The target is a flavin reductase family protein from an unclassified Streptomyces: MTSLSSGTTAAASQEELDSESGRRALRRVAAGVTVLTVNNDGLRHGTTVSAVVALSRTPLVVGVCLRASSTFTAMVRKAGVFSVNVLNDQQGHLARQFAAPGRSHGDAQFEGVEWTADALTGAPLIGGSLAHLACALSDCRQIGDHDLLTADVLDGEPGSGSPLLTFAGRLHPEGVPDLGASTRAGQSARTTN

The starting design is an 83-residue minibinder: SDDDELIRELRAEAERVRAERNSPDGLSDEEFEVLMEALKQGRSPRTIYRLIHEHKGGPLSEEERRELVALLVAAMRFRARNQ

Folding the sequences together gives this model.
């Protein structure tokens, strides 16, 4: 068992290991899944984004990240508003549809999708979603190979159901079990810190 | 009063939006008053849109919608600062 340590390119190997280690660790952060939608003068577009991050409660502000130069960002810069569709655990097919490279453009993207127009944004609100948010773009800044969009939440509507989750690069249609809730009458689970 | 300050801030915001868009088209004075009354009553943004739509008798133009959205954002931020 005498294998020499692989130190020939230690500096380069260390940089590669650090980069890959960070990416592997980052994939362990579970997130919800959303479809962002926009209407730009009657032309509609949707794109799947893993999570919407709450940035402020008062005023209510959210952040989303998209690859730089996305079609969605270009359209939202012109429209000034967009909608967030939080997907439920039965909507994984929509997450894949709006993430697919080479998907149809414009309204063809929404064929076979039940949706109604958001009164505030004009954008598609996907039926059956876990929640909807109407958002007004506040800022867009490039960070590396992504754009961070920040937006004021104009209004929102919660739906029902369990969330669609992403973890380790996969979609998970089951929610997270409630821990610490009573299991049966008189047999409360006292699972606290 | 906080209502008077809000009115001044929203009128300034309307002028800023029109200047930025190089357009005089925005909410009429009457539609602005519908907005202010609805804000005083604590109406939701969707209700405010509906009230202005009903007052106007038709859909908001793109310039009217943009101004309305900017005014809603300004109002929400004003209230956040004054809590």
């Amino acid at each position: 068992m005498t294998s020499l340590s692989s130190g020939t390119t230690a500096a380069a190997s260390q940089e590669e290991l650090d980069s890959e280690s960070g990416r592997r660790a980052l994939r362990r952060v579970a997130a919800g899944v959303t479809v962002l939608t926009v209407n730009n003068d009657g032309l509609r577009h949707g794109t799947t984004v893993s999570a919407v991050v709450a940035l402020s409660r008062t005023p209510l502000v959210v952040g989303v990240c998209l690859r730089a130069s996305s079609t969605f960002t270009a359209m939202v810069r012109k429209a000034g508003v967009f909608s967030v569709n939080v997907l439920n655990d039965q909507q994984g097919h929509l997450a894949r549809q709006f993430a697919a490279p080479g998907r149809s453009h414009g309204d063809a993207q929404f064929e076979g999708v039940e949706w109604t127009a958001d009164a505030l944004t004009g954008a598609p609100l996907i039926g059956g979603s876990l929640a909807h948010l109407a958002c007004a773009l506040s800022d867009c800044r490039q960070i590396g190979d992504h754009d961070l969009l920040t937006a004021d939440v104009l209004d929102g509507e919660p739906g029902s159901g369990s969330p669609l989750l992403t973890f380790a690069g996969r979609l998970h249609p089951e929610g997270v079990p409630d821990l610490g809730a009573s299991t049966r009458a008189g047999q409360s689970a006292r699972t606290t810190n | 009063s906080d209502d008077d300050e809000l009115i001044r801030e929203l009128r300034a915001e309307a002028e800023r939006v029109r200047a930025e868009r190089n357009s005089p088209d925005g909410l009429s004075d009457e539609e602005f008053e519908v907005l202010m009354e609805a804000l005083k009553q604590g109406r939701s943004p969707r209700t405010i849109y509906r009230l202005i739509h009903e007052h106007k008798g038709g859909p908001l133009s793109e310039e009217e919608r943009r101004e309305l959205v900017a005014l809603l954002v300004a109002a929400m931020r004003f209230r956040a600062r004054n809590q």

The site spans the target's strands and neighbouring loops. It offers nonpolar side chains, including Pro59, Val81, Leu120 and Leu154, alongside the acids Asp118, Asp152 and Asp155. The binder meets it with helix 3, which carries Pro45 and Arg46, and helix 4, which contributes residues between Glu62 and Ala80.

All structures and binding effects here come from computation, not measurement. Each mutant is built on the baseline, the best design so far, and its mutations carry forward only if it becomes the new baseline.

## Arg77Ile

Binder Arg77 rests against target Pro59 and forms a salt bridge with target Asp152. Can nonpolar isoleucine take its place?

The mutant scores far below the baseline. Ile77 makes no lasting contact with the target, probably because its short, branched side chain cannot reach either partner.

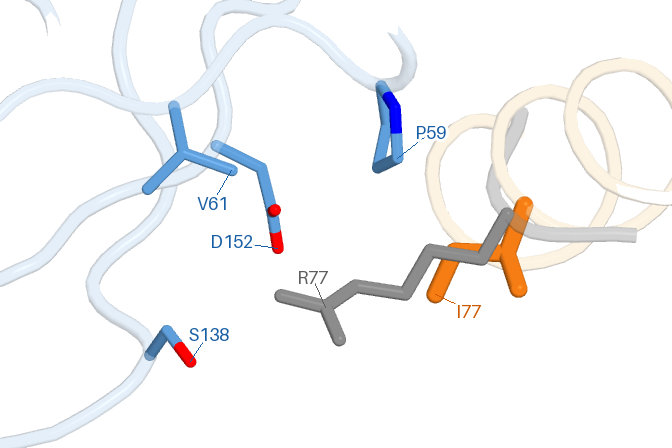
Arg77Ile near target Pro59 and Asp152, with the old side chain gray, the new one orange and target residues blue. The close-ups each come from a single predicted structure, whose polar contacts are dashed; only those that persist from model to model count as bonds in the text.

## Pro45Gly

Binder Pro45 packs against the target's Leu120, Leu154 and Asp155. What happens when Pro45Gly removes its ring?

The mutation is predicted to boost binding, and this mutant becomes the baseline. Gly45 only grazes those residues. Binder Arg46 loses its salt bridge to target Asp155, but binder Ser44 gains a hydrogen bond to that acid. Removing the ring may let this end of helix 3 settle more comfortably.

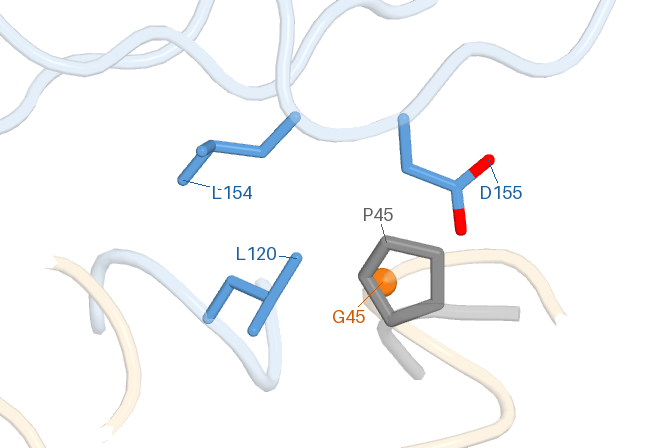
Pro45Gly near target Leu120, Leu154 and Asp155.

## Arg46Met and Leu72Pro

Binder Arg46 forms a salt bridge with target Asp118, lies against target Leu120 and Asp155, and hydrogen-bonds to the latter through its backbone. Binder Leu72 brushes target Leu120 and Leu154. How do methionine at 46 and proline at 72 fare?

The pair is predicted to be very harmful, and no reliable binding pose emerges. Methionine cannot form the salt bridge, and proline tends to break helices, so either could be responsible.

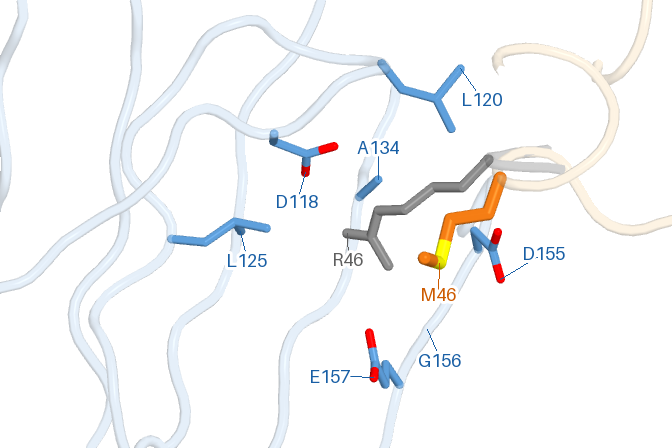
Arg46Met, overlaid on the baseline's pose, near target Asp118, Leu120 and Asp155.

## Asp25Glu and Arg46Ser

Binder Asp25 sits in a loop with no regular target contact, while Arg46 reaches target Asp118. What if the first lengthens to glutamate and the second shrinks to serine?

This mutant is predicted to bind much more weakly, and its placement is uncertain. Losing the arginine's reach seems the likelier cause, though the mutations are not separated.

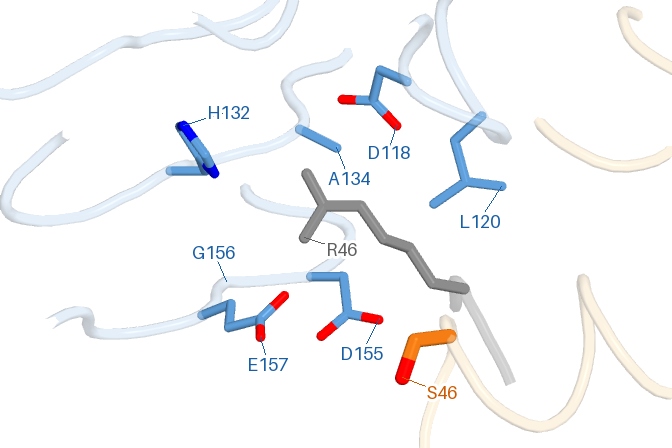
Arg46Ser, overlaid on the baseline's pose, near target Asp118, Leu120 and Asp155.

## Arg46Ser and Arg77Lys

Both binder arginines form salt bridges, Arg46 with target Asp118 and Arg77 with target Asp152. In this baseline, Arg77 also hydrogen-bonds to target Ser138. Can serine at 46 and a still-positive lysine at 77 do these jobs?

The mutant scores well below the baseline. Ser46 hydrogen-bonds to target Asp155 but misses Asp118 and Leu120, while Lys77 hardly meets Asp152. Both salt bridges disappear, which suggests that keeping a charge does not guarantee keeping its contact.

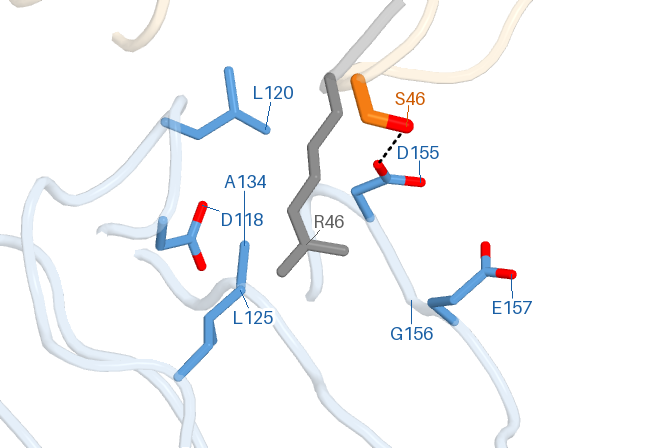
Arg46Ser near target Asp118, Leu120 and Asp155.

## Val69Lys

Binder Val69, on helix 4, nestles against the target's Val81 and Leu154. Is lysine welcome here?

The mutation is predicted to diminish binding sharply, leaving no dependable pose. Lysine is longer and charged, and probably fits poorly against this snug, nonpolar patch.

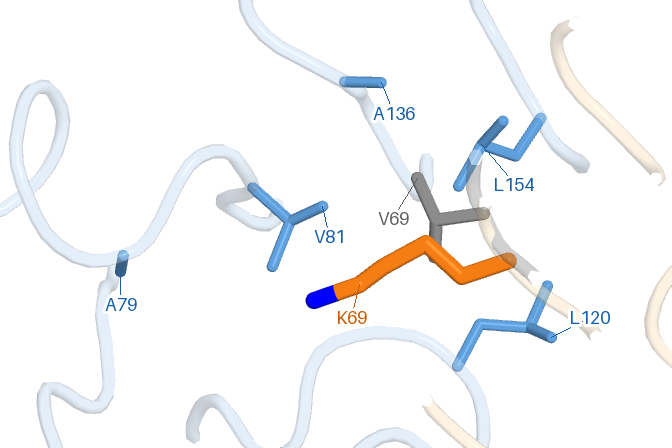
Val69Lys near target Val81 and Leu154.

## Gly45Met

Binder Gly45 lightly touches target Leu120, Leu154 and Asp155. What does adding a methionine side chain do?

It is predicted to be strongly harmful. Met45 packs on target Leu154, and binder Arg46 regains its salt bridge to target Asp155, but binder Ser44 loses its hydrogen bond there. This resembles the arrangement with proline, suggesting that bulk at 45 keeps Ser44 from its partner.

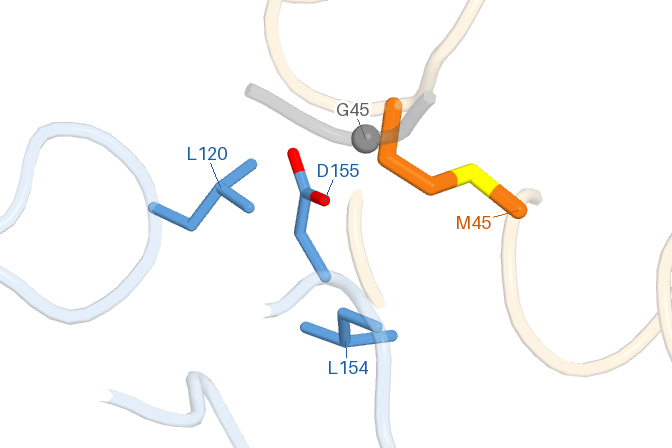
Gly45Met near target Leu120, Leu154 and Asp155.

## Arg77Phe

Binder Arg77 makes polar contacts with target Ser138 and Asp152. How does an uncharged aromatic ring compare?

Phenylalanine is predicted to be harmless, scoring about level with the baseline, which stays in place. Phe77 lies against target Pro59 and Asp152, and binder Met76 now reaches Pro59 too. Packing apparently compensates for the salt bridge when the side chain extends far enough, as isoleucine does not.

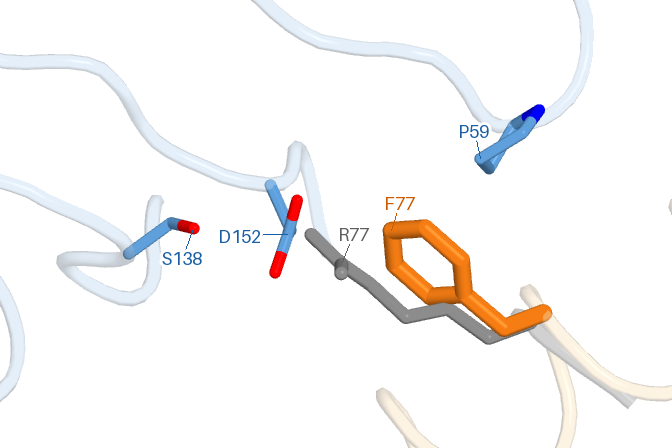
Arg77Phe near target Pro59, Ser138 and Asp152.

## Arg46His and Arg77Trp

The binder's Arg46 and Arg77 still pair with target Asp118 and Asp152, respectively. What follows when histidine replaces the first and tryptophan the second?

The mutant is predicted to bind more tightly and becomes the baseline, retaining Gly45. His46 hydrogen-bonds to target Asp118 and Asp155, while keeping the backbone bond and the packing on Leu120. Trp77 covers target Pro59 and Asp152 and hydrogen-bonds to the latter. Binder Arg65 gains contact with target Leu120, and binder Met76 with target Pro59 and Asp152.

Both rings can pack and donate hydrogen bonds, which plausibly suits acids set beside nonpolar surface. Neither mutation can be credited alone.

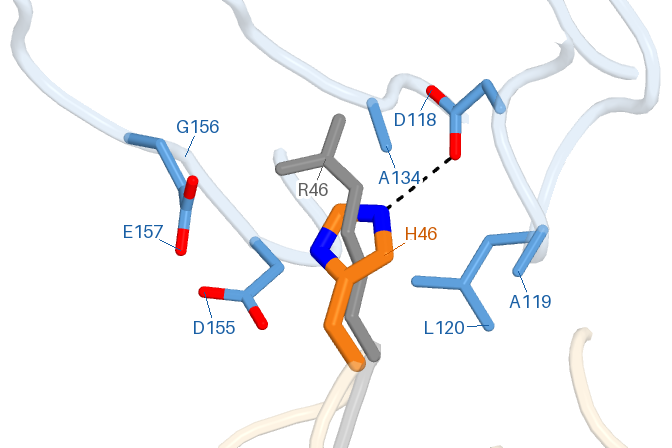
Arg46His near target Asp118, Leu120 and Asp155.

## Met76Leu and Trp77Glu

Binder Met76 spreads across target Pro59, Asp152, Val153 and Leu154, and its neighbour Trp77 shares the first two. Where do leucine at 76 and glutamate at 77 leave the design?

It scores below the baseline. Leu76 only skims target Pro59 and Val153, and Glu77 puts a negative charge near target Asp152. Lost packing and repulsion may both contribute.

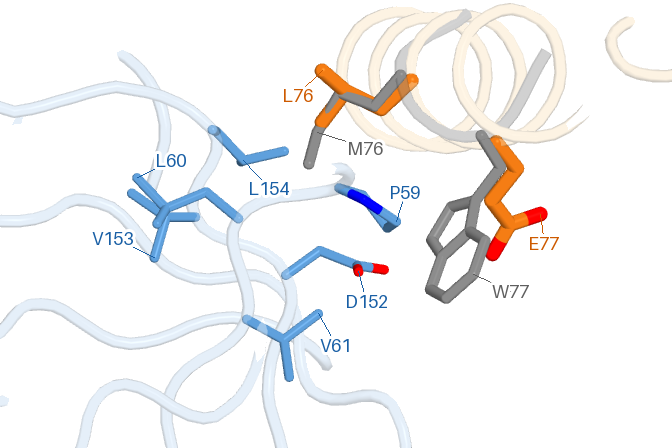
Met76Leu and Trp77Glu near target Pro59, Asp152, Val153 and Leu154.

## Arg65Met

Binder Arg65 leans on target Leu120. Does it matter if methionine takes over?

Predicted binding is essentially unchanged, and the baseline keeps its arginine. Met65 makes the same contact, although binder Arg66 loses a hydrogen bond to the backbone of target Ala79. The long carbon chain seems to matter more at 65 than the charge.

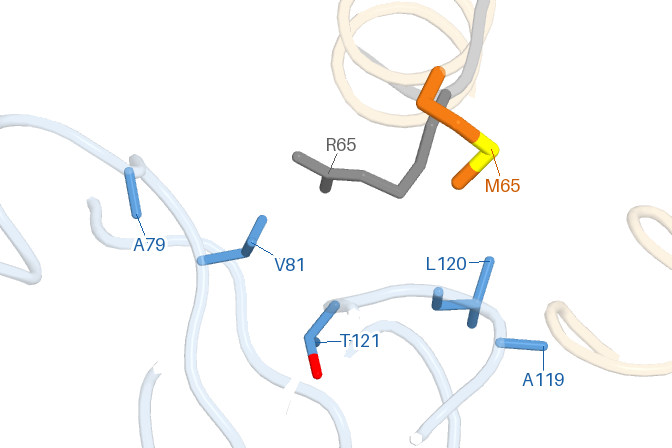
Arg65Met near target Ala79, Leu120 and Thr121.

## His46Phe

Binder His46 touches target Leu120 and hydrogen-bonds to target Asp118 and Asp155. Will phenylalanine's ring serve here?

The mutation is predicted to diminish binding. Phe46 keeps the backbone bond and packs against target Leu120, Ala134, Asp155 and Gly156, while binder Arg65 gains contact with target Thr121. However, the side-chain hydrogen bonds are gone, and the wider packing apparently cannot replace them.

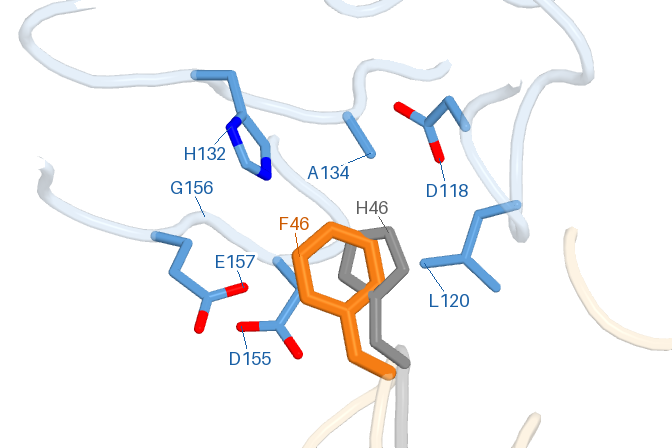
His46Phe near target Asp118, Leu120, Ala134 and Asp155.

## Ser44Glu and Gly45Ser

Binder Ser44 hydrogen-bonds to target Asp155, as does the backbone of binder Gly45. What comes of glutamate at 44 with serine at 45?

Together they are predicted to be severely harmful. Ser45 touches target Leu154 and Asp155 and hydrogen-bonds to the Leu154 backbone, but Glu44 brings like charge near Asp155. Binder His46 also loses target Asp118 and Leu120. Repulsion, added bulk or both may displace helix 3.

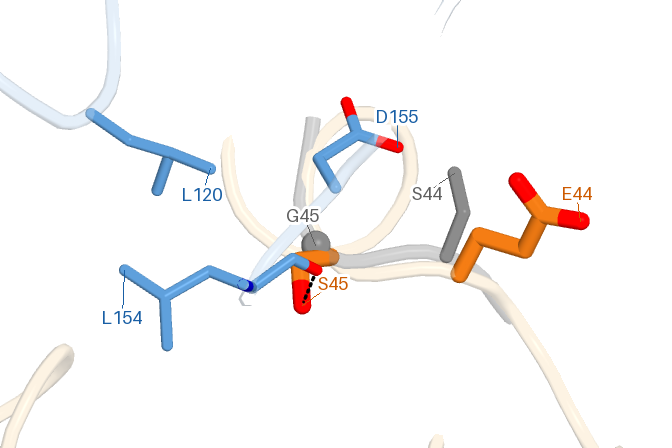
Ser44Glu and Gly45Ser near target Leu120, Leu154 and Asp155.

## Ser44Tyr and Val69Tyr

Binder Ser44 bonds to target Asp155, and binder Val69 sits against target Val81 and Leu154. How does tyrosine do at both positions?

The mutant scores far below the baseline and has no trustworthy pose. Either large ring could crowd a space suited to a small residue, but without contacts to inspect, that remains a guess.

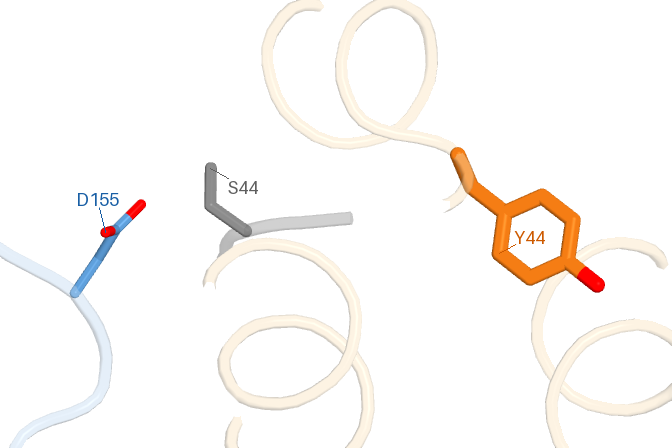
Ser44Tyr, overlaid on the baseline's pose, near target Asp155.

## Ser44Asn and Leu72Pro

Binder Ser44 donates its hydrogen bond to target Asp155, while binder Leu72 just reaches target Leu120 and Leu154. What about asparagine, another donor, at 44 with proline at 72?

Much weaker binding is predicted, with no clear placement on the target. Proline may distort helix 4, since both mutants containing it lose their pose, but it is never tried alone.

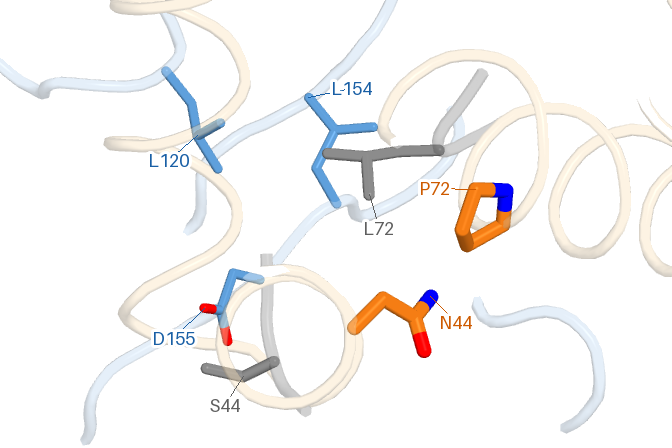
Ser44Asn and Leu72Pro, overlaid on the baseline's pose, near target Leu120, Leu154 and Asp155.

## Met76Leu and Ala80Val

Binder Met76 spans target Pro59 and Asp152 through Leu154, and binder Ala80 rests on target Thr58 and Pro59. What is the effect of branched side chains, leucine at 76 and valine at 80?

This mutant scores below the baseline. Val80 keeps alanine's partners, but Leu76 makes only glancing contact with target Pro59, Asp152 and Val153. Leucine may lack methionine's flexible reach, though valine's poorer fit to helices could also matter.

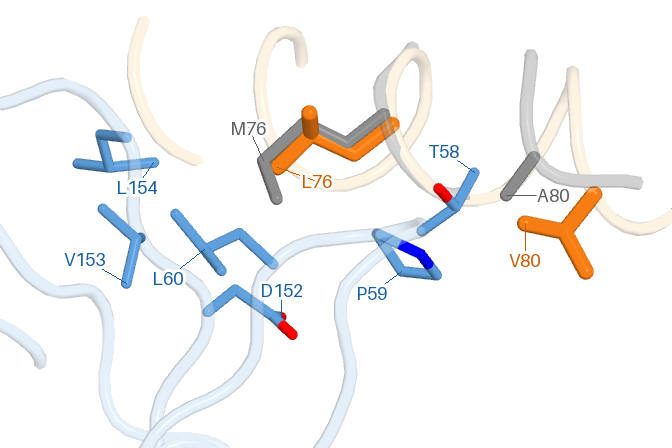
Met76Leu and Ala80Val near target Thr58, Pro59, Asp152 and Leu154.

## What this target wants

The best design carries Pro45Gly, Arg46His and Arg77Trp. It scores far above the start, and its interface is predicted with confidence: SDDDELIRELRAEAERVRAERNSPDGLSDEEFEVLMEALKQGRSGHTIYRLIHEHKGGPLSEEERRELVALLVAAMWFRARNQ

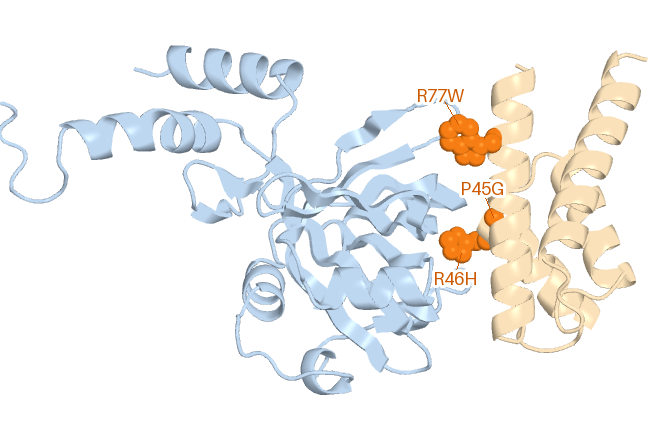
The final complex, with the target pale blue, the binder pale orange and side chains that differ from the start as orange spheres.

Around helix 3, the predictions favor small residues, Ser44 and Gly45, that hydrogen-bond to target Asp155. At binder position 46 they favor a side chain such as histidine that can bond to target Asp118 while packing on Leu120. Binder Tyr49, never varied, adds packing on target Ala119 and Leu120.

Along helix 4, they favor compact, nonpolar Val69 against target Val81 and Leu154, flexible Met76, and a long or broad residue at 77, with tryptophan both packing and hydrogen-bonding at target Asp152. Binder Val73 and Ala80 extend the packing, Arg66 bonds to the target's backbone, and position 65 accepts arginine or methionine.

The predictions argue against bulk at binder position 45, lysine at 69, isoleucine at 77 and a nonpolar ring at 46. Less certainly, because the evidence comes from paired mutations, they also disfavor acids facing the target's aspartates, leucine at 76 and proline within helix 4.